A lone aspartate sits among leucines and arginines on the helical face we want to bind. That face belongs to an HTH luxR-type domain-containing protein from Nitrospira sp., and our binder is a nanobody. Every structure here is modelled and every effect on binding is predicted from those models, with nothing measured.

Here is the target: MGSRITGRERVFRLGPQPTLTLRERLILDGLWSGKSTNQIAEQLGLSLNSIKAVRHRLLRKYQASNAAQLVRAALAHGDLTVV

And here is the starting nanobody: QVQLVESGGGLVQAGGSLRLSCAVSGRNFRRYVMGWFRQAPGKEREFVAGIIWVFGSTYVADSAKGRFTISRDNAKNSVYLQMDSLKPEDTALYYCAAISPDSDSLYYDKSGYQYWGQGTQVTVSS

Folding the sequences together gives this model.
């Protein structure tokens, strides 16, 4: 758990950078690329249920309630980069 | 089921550049995550860089950040490692590797990678 003390406090709090499994990494990057969970499953040949389970784990790891908050937290941690 | 063939290794002076290539074939190989690993004499094989083929997202180990760039070419079915500002410490056998998207491994964990090339030698002289 962390927050910006001297900067603006915004949508999320910065915490320790989470360790991501390969599938968590893939889902995070797919969401960042603007893809739905259905599209990610199709492109990677994974079941939708597996994708949903990984997405729930990602949300917990980043303390996020939805995909938008997840992406913002990942950007703040440096786990995603602007293309 | 995925076949990987590296090329482009060789002898280069410190400060120089090399581009390694990995030709990829096999069933559904574009669903895989591709990585470059290297192994120096007497050392463990270590992650250098990786790319998620379908998304194009890349990852580079701290030791190579700012110097190495991984990319892929869908038309040529190839993954590349552009190595700039080479140092003698970069001397190693470089391997292309592939890991299935359904793996529970970390993307930099060599034990999770299922397919490996034979390696291409990079030697950086001072």
């Amino acid at each position: 758990m962390g927050s910006r003390i001297t900067g603006r406090e915004r949508v999320f709090r910065l915490g320790p950078q989470p360790t991501l499994t390969l599938r968590e990494r893939l889902i995070l990057d797919g969401l960042w690329s603007g893809k739905s969970t259905n599209q990610i499953a199709e492109q990677l040949g994974l079941s939708l249920n597996s994708i949903k389970a990984v997405r729930h784990r990602l949300l917990r790891k980043y303390q996020a309630s939805n995909a938008a908050q997840l992406v913002r937290a990942a950007l703040a941690h440096g786990d995603l980069t602007v293309v | 089921q995925v076949q990987l063939v590296e090329s482009g290794g060789g002898l280069v002076q410190a400060g120089g550049s090399l581009r390694l290539s990995c030709a990829v074939s096999g069933r559904n190989f574009r669903r895989y995550v591709m990585g470059w690993f290297r192994q120096a004499p007497g050392k463990e094989r270590e992650f250098v860089a990786g790319i998620i083929w379908v998304f194009g997202s890349t990852y580079v180990a701290d030791s190579a950040k700012g110097r190495f760039t991984i990319s892929r070419d869908n038309a040529k079915n190839s993954v590349y490692l552009q190595m700039d500002s080479l140092k003698p410490e970069d001397t190693a056998l470089y391997y292309c590797a592939a890991i299935s998207p359904d793996s529970d491994s970390l993307y930099y964990d060599k034990s999770g990678y299922q397919y490996w090339g034979q390696g291409t030698q990079v030697t950086v002289s001072s």

Numbering runs sequentially along each chain, with no antibody scheme. Swaps are always in the binder, and each mutant is built on the best design so far.

We begin in CDR2 with phenylalanine 55 to histidine. The phenylalanine lies against the target's Asp29, Gly30, Lys35, Ile40 and Leu44. Predicted binding is severely impaired. The model finds no reliable placement for this mutant, so we can only suppose that a smaller, more polar ring suits the patch poorly.

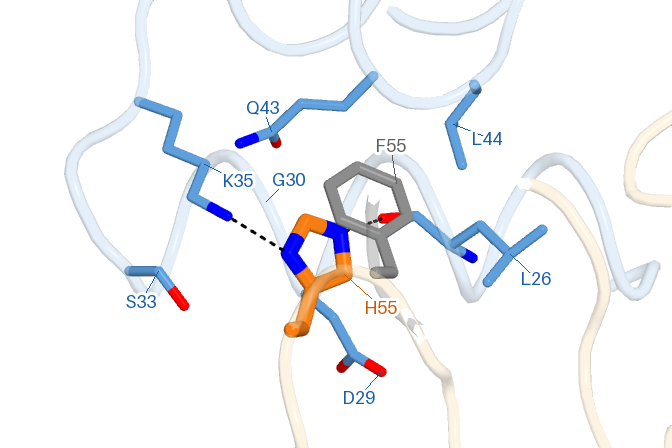
Phenylalanine 55 to histidine, with the old side chain gray, the new one orange, and target residues including Asp29, Lys35 and Leu44 blue. In every panel, a dashed line is a polar contact in that particular model; the description keeps to bonds found in a majority of the models.

In CDR3, take proline 101 to aspartate. The proline rests on the target's Leu44. This mutant is predicted to fall far short of the starting design. It has no trustworthy pose either, but burying a charge beside leucines is probably costly.

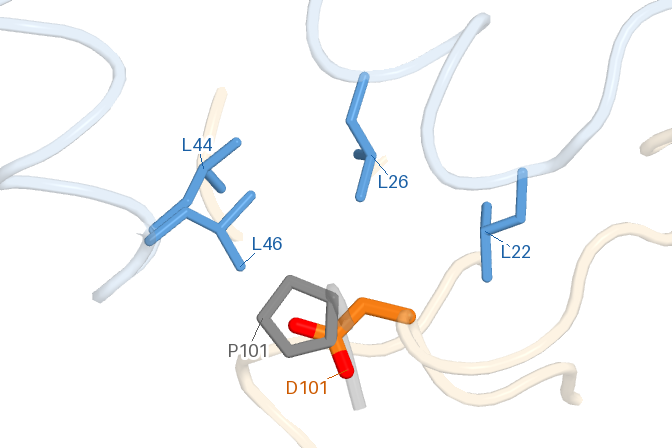
Proline 101 to aspartate, beside target Leu22, Leu26, Leu44 and Leu46.

Now a pair: methionine 34 to isoleucine and phenylalanine 55 to tryptophan. The methionine, in CDR1, makes no lasting contact, while the phenylalanine covers the patch we just met. The result is a predicted affinity gain, and we carry both forward. Trp55 keeps the old contacts, reaches the target's Leu26 and hydrogen bonds to its Gln43. Binder Ser103 gains a backbone bond to target Arg23, while binder Ser57 leaves target Asp29. The larger ring with its NH donor is a plausible cause, though the swaps aren't separated.

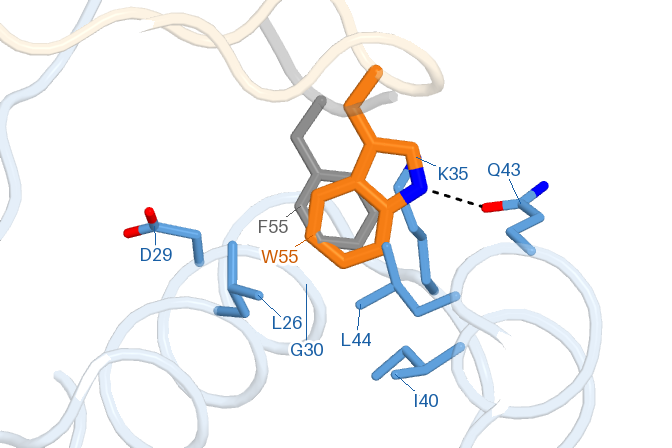
Phenylalanine 55 to tryptophan, with target Leu26, Lys35, Gln43 and Leu44.

Next comes proline 101 to tyrosine, again at the contact with the target's Leu44. Modelled binding improves, and the tyrosine stays. It spans target Leu26 and Leu44, although binder Trp55 lets go of target Ile40. The ring likely covers more of this greasy surface than proline can.

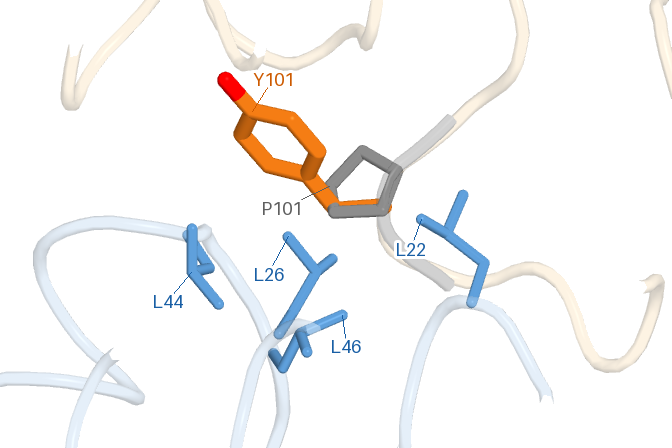
Proline 101 to tyrosine, with target Leu26 and Leu44.

Consider tyrosine 101 to tryptophan with serine 105 to leucine. The tyrosine lies on those two leucines, and the serine's backbone hydrogen bonds to that of target Leu22. This binder is predicted to badly underperform the best design so far. No dependable pose emerges. Either bulkier side chain might crowd CDR3 out of position.

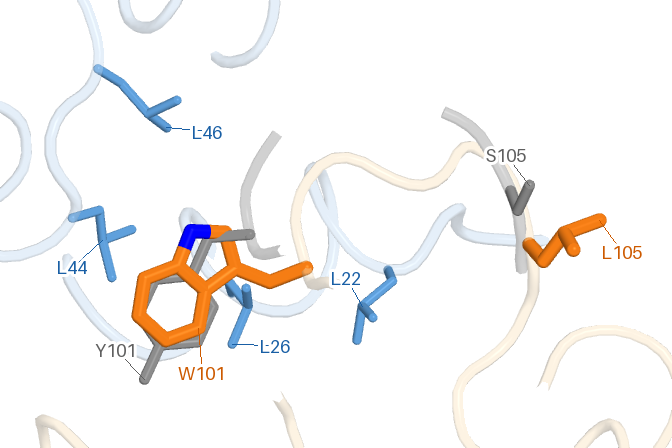
Tyrosine 101 to tryptophan and serine 105 to leucine, near target Leu22, Leu26 and Leu44.

Over in CDR1, we try valine 33 to arginine. The valine touches the target's Leu22. We get a large predicted loss of affinity. The arginine still reaches that leucine, but the binder shifts on the target, perhaps to accommodate a long, charged side chain in a nonpolar spot.

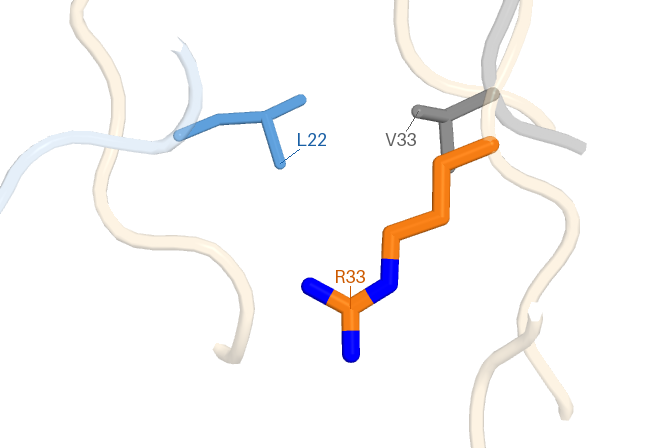
Valine 33 to arginine, beside target Leu22.

The next mutant combines isoleucine 52 to phenylalanine in CDR2 with leucine 106 to tyrosine in CDR3. The old residues touch target Leu26 and Thr19, respectively. Computed binding is greatly impaired. Yet both rings touch more: Phe52 meets target Leu22, Arg25 and Leu26, and Tyr106 runs along target Thr19, Leu20 and Thr21. Meanwhile, binder Asp102 loses its salt bridge to target Arg23 and its contact with target Leu46. Added bulk may buy local contacts at the expense of the wider fit.

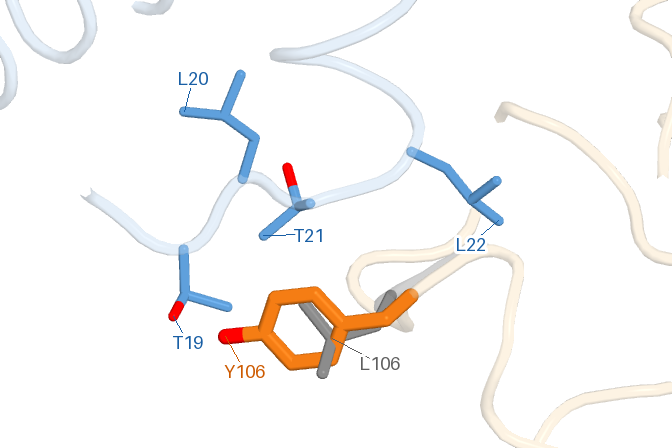
Leucine 106 to tyrosine, with target Thr19, Leu20 and Thr21.

Now pair leucine 106 to tyrosine with isoleucine 99 to valine, both in CDR3, where the old residues meet target Thr19 and Leu22. This mutant is expected to underperform the best design so far. Val99 keeps its contact and Tyr106 spreads out as before, but binder Asp102 and Ser103 both lose their bonds to target Arg23. Both mutants with Tyr106 lose that salt bridge, which casts suspicion on the tyrosine without isolating it.

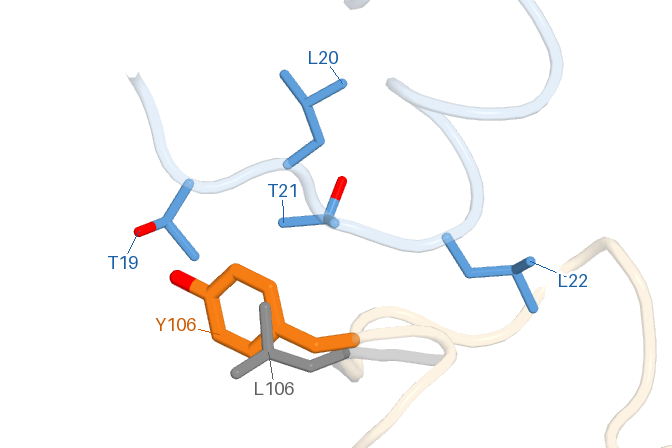
Leucine 106 to tyrosine, along the target stretch from Thr19 to Leu22.

Suppose we make tryptophan 55 to phenylalanine and tyrosine 101 to proline, restoring the starting residues. Both current rings touch target Leu26 and Leu44, and the tryptophan bonds to target Gln43. Predicted affinity drops. Neither replacement reaches Leu26, and the hydrogen bond is gone. Binder Ile34 is still present, so it apparently can't supply the earlier gains alone.

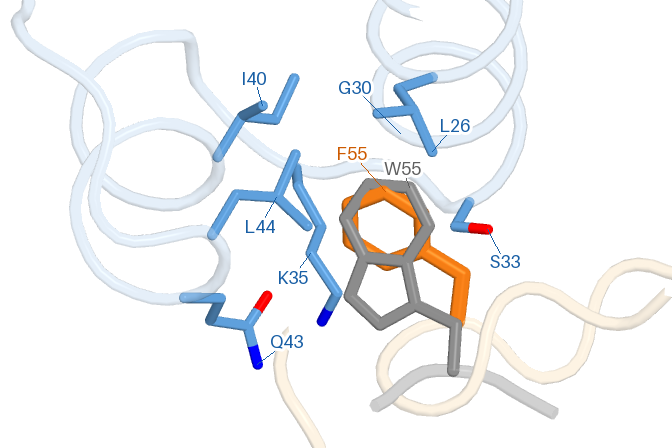
Tryptophan 55 to phenylalanine, with target Leu26, Ile40, Gln43 and Leu44.

Within CDR3, we try serine 100 to aspartate and serine 103 to proline. The first only grazes target Leu22, while the second bonds backbone to backbone with target Arg23. Binding is predicted to suffer heavily, and the model can't place this mutant with confidence. Proline restricts the backbone and lacks an amide hydrogen, and the aspartate brings charge near a leucine, so either could be responsible.

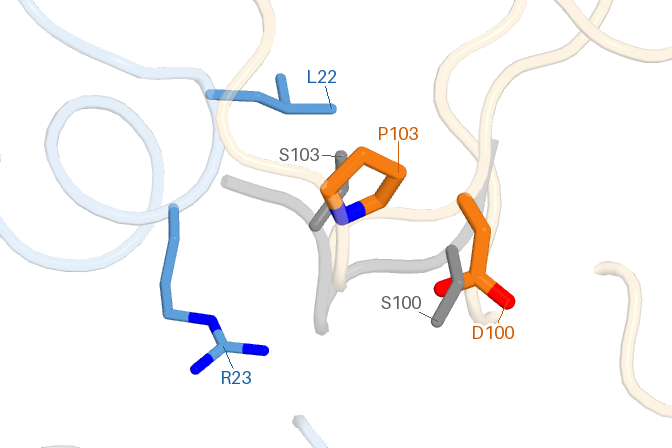
Serine 100 to aspartate and serine 103 to proline, beside target Leu22 and Arg23.

What about leucine 106 to isoleucine, at the contact with target Thr19? This binder is predicted to roughly match the best design so far, and we keep leucine. Isoleucine touches the same threonine, suggesting that branching matters little here when size and greasiness are unchanged.

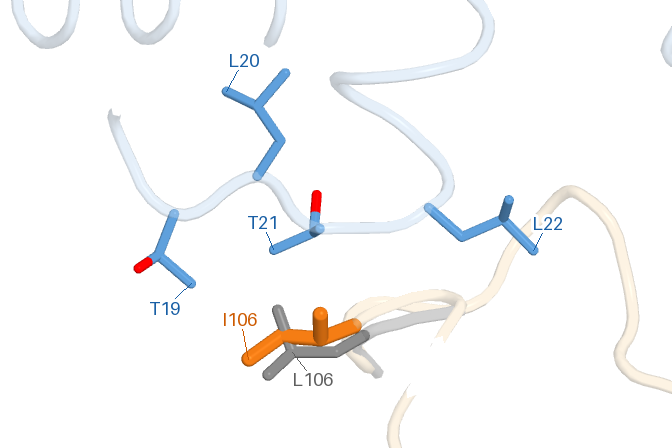
Leucine 106 to isoleucine, with target Thr19 and Leu20.

Back in CDR2, we combine tryptophan 55 to isoleucine with tyrosine 59 to histidine. The tryptophan covers target Leu26, Gly30, Lys35 and Leu44, while the tyrosine leans on target Arg25 and hydrogen bonds to that lone aspartate, Asp29. Predicted affinity falls steeply. There is no convincing pose to inspect, but both swaps shorten side chains that supply packing and a hydrogen bond.

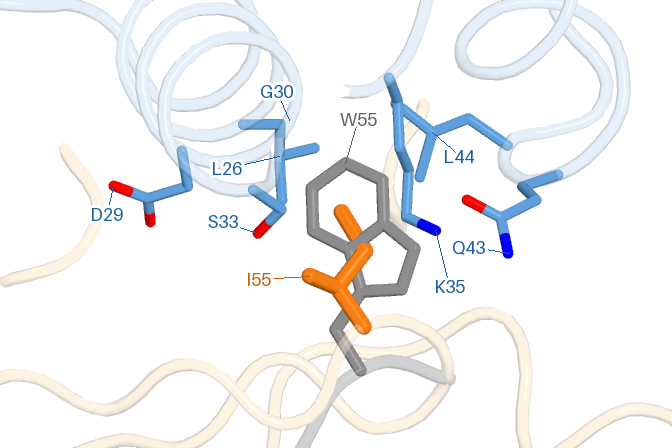
Tryptophan 55 to isoleucine, with target Leu26, Gly30, Gln43 and Leu44.

In the same loop is valine 54 to tyrosine. The valine just brushes target Gln43 and Leu44. Modelled binding is impaired. The tyrosine settles against Gln43 with no contact lost elsewhere, so the contacts don't explain this one.

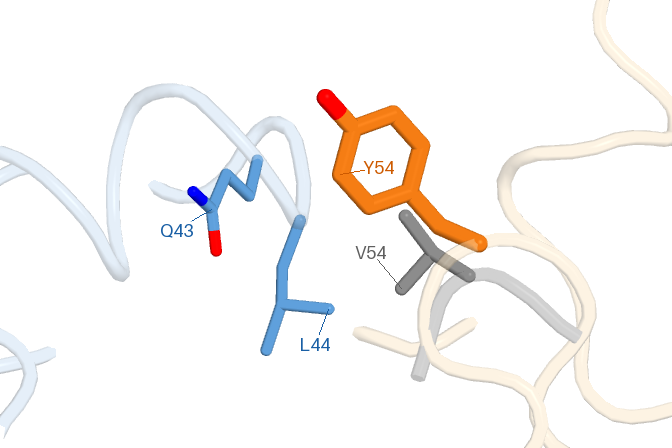
Valine 54 to tyrosine, beside target Gln43 and Leu44.

Now take aspartate 102 to serine with serine 103 to leucine. Both old residues hold target Arg23, by a salt bridge and a backbone bond respectively. The mutant is predicted to trail far behind the best design so far. Ser102 makes a backbone hydrogen bond to the arginine, but Leu103 hardly reaches it, and binder Asp104 gives up its own salt bridge for target Thr21. Leaving the arginine without either acidic partner is a likely cost.

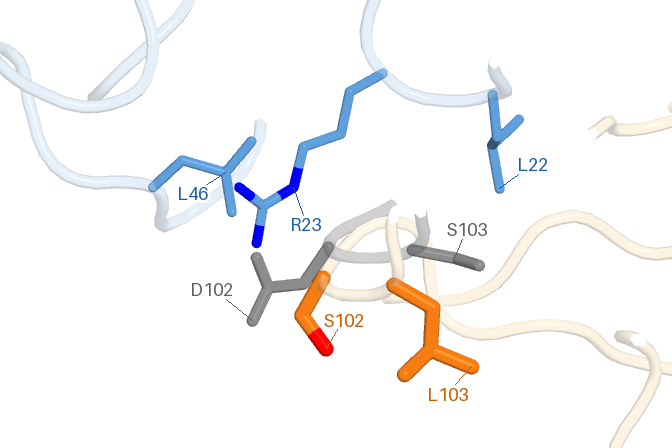
Aspartate 102 to serine and serine 103 to leucine, with target Leu22, Arg23 and Leu46.

Then we have tyrosine 59 to valine with tyrosine 101 to phenylalanine. One tyrosine engages target Arg25 and Asp29, the other target Leu26 and Leu44. The computed loss of affinity is large. Both replacements keep their packing partners, but the hydrogen bond to Asp29 disappears, as does the bridge from binder Asp102 to target Arg23. Those polar losses may explain it, though we can't divide the blame between the swaps.

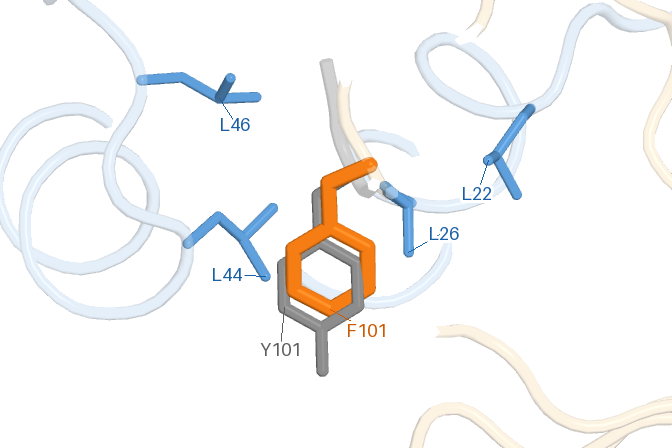
Tyrosine 101 to phenylalanine, with target Leu26 and Leu44.

Another mutant joins isoleucine 99 to leucine with tyrosine 101 to valine. Between them, the old residues cover target Leu22, Leu26 and Leu44. Predicted binding weakens. The same leucines remain in contact, so the partners alone don't tell us why. Valine may cover them less fully, or Leu99 may fit less snugly.

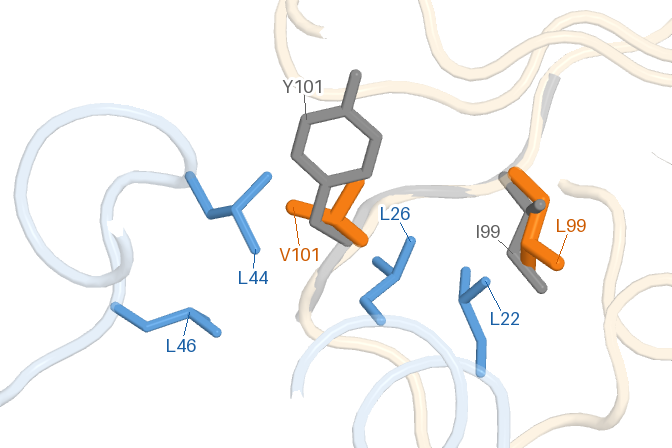
Isoleucine 99 to leucine and tyrosine 101 to valine, near target Leu22, Leu26 and Leu44.

Consider isoleucine 52 to valine with tyrosine 107 to leucine. The isoleucine sits on target Leu26, and the tyrosine, in CDR3, skims target Leu22. This binder is predicted to outbind the best design so far, and we keep both swaps. Val52 holds on to Leu26, Leu107 now nestles against Leu22, and binder Val54 closes on target Gln43. Together, the smaller side chains may let the surfaces seat more closely.

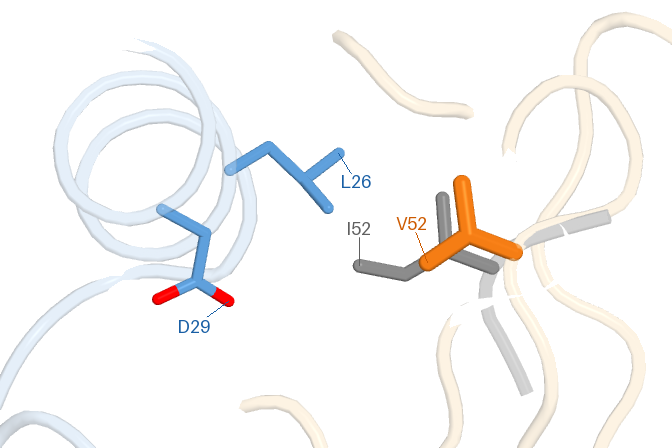
Isoleucine 52 to valine, with target Leu26 and Asp29.

From there we try arginine 31 to tyrosine, in CDR1, and leucine 107 to valine. The old residues touch target Leu44 and Leu22, respectively. Predicted affinity is about level, and neither swap is kept. Both contacts survive, and Tyr31 adds target Gly45. These positions seem tolerant, unless the two effects cancel.

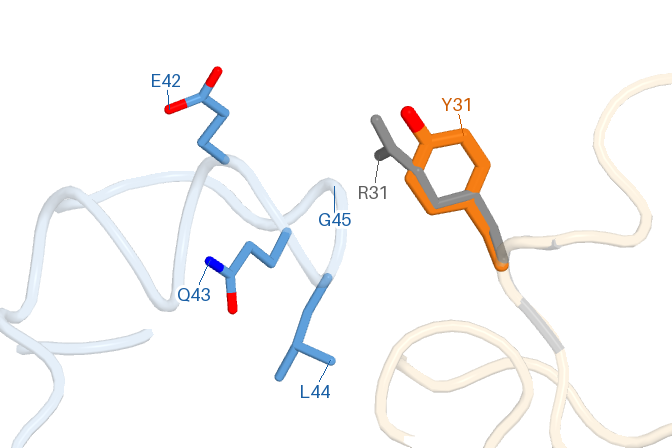
Arginine 31 to tyrosine, with the old binder laid onto the new pose, near target Leu44 and Gly45.

Now try tryptophan 55 to leucine, replacing the ring that spans target Leu26, Gly30, Lys35 and Leu44 and bonds to Gln43. Modelled binding is sharply impaired. Leucine touches only Gln43 and Leu44, with no hydrogen bond. Taken with the histidine mutant, this suggests that the patch needs a side chain both broad and largely nonpolar.

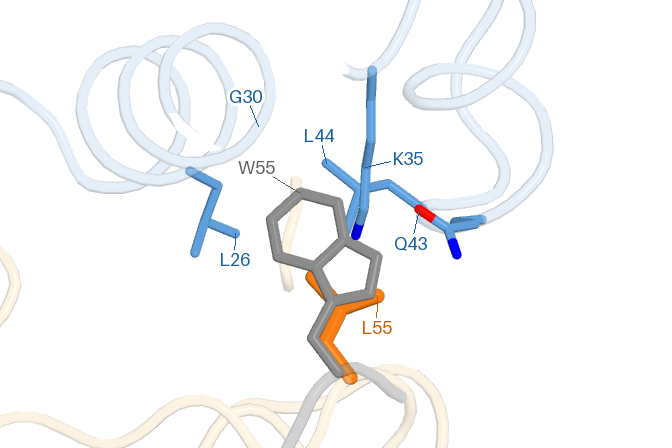
Tryptophan 55 to leucine, with target Leu26, Gly30, Lys35, Gln43 and Leu44.

The best design overall therefore carries methionine 34 to isoleucine, isoleucine 52 to valine, phenylalanine 55 to tryptophan, proline 101 to tyrosine and tyrosine 107 to leucine. It is predicted to bind far better than the start, with moderate confidence in the modelled interface.

Here is its sequence: QVQLVESGGGLVQAGGSLRLSCAVSGRNFRRYVIGWFRQAPGKEREFVAGIVWVWGSTYVADSAKGRFTISRDNAKNSVYLQMDSLKPEDTALYYCAAISYDSDSLLYDKSGYQYWGQGTQVTVSS

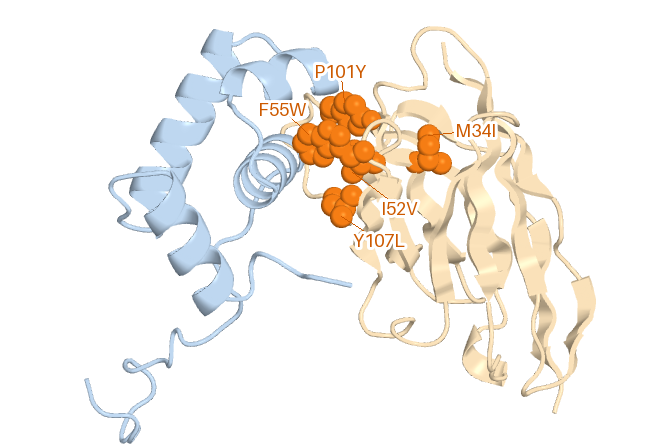
The whole final complex, with the target pale blue, the binder pale orange, and side chains that differ from the start as orange spheres.

So what does this target want? The predictions favor aromatic cover for its Leu26 and Leu44, supplied by binder Tyr101 and Trp55, with the tryptophan also bonding to target Gln43. Around target Leu22 and Leu26, they favor modest aliphatic side chains at binder positions 33, 52, 99 and 107. They also favor keeping the polar anchors: binder Tyr59 on target Asp29, binder Asp102 and Asp104 on target Arg23, and the backbone bonds of binder Ser103 and Ser105. The evidence for those anchors comes from paired swaps, so it is less direct.

The predictions argue against charge at binder positions 33 and 101 and against smaller side chains at 55. They also discourage a bulky ring at 54 and, less certainly, at 52 and 106, where the mutants that touch more of the target also lose a salt bridge to its Arg23.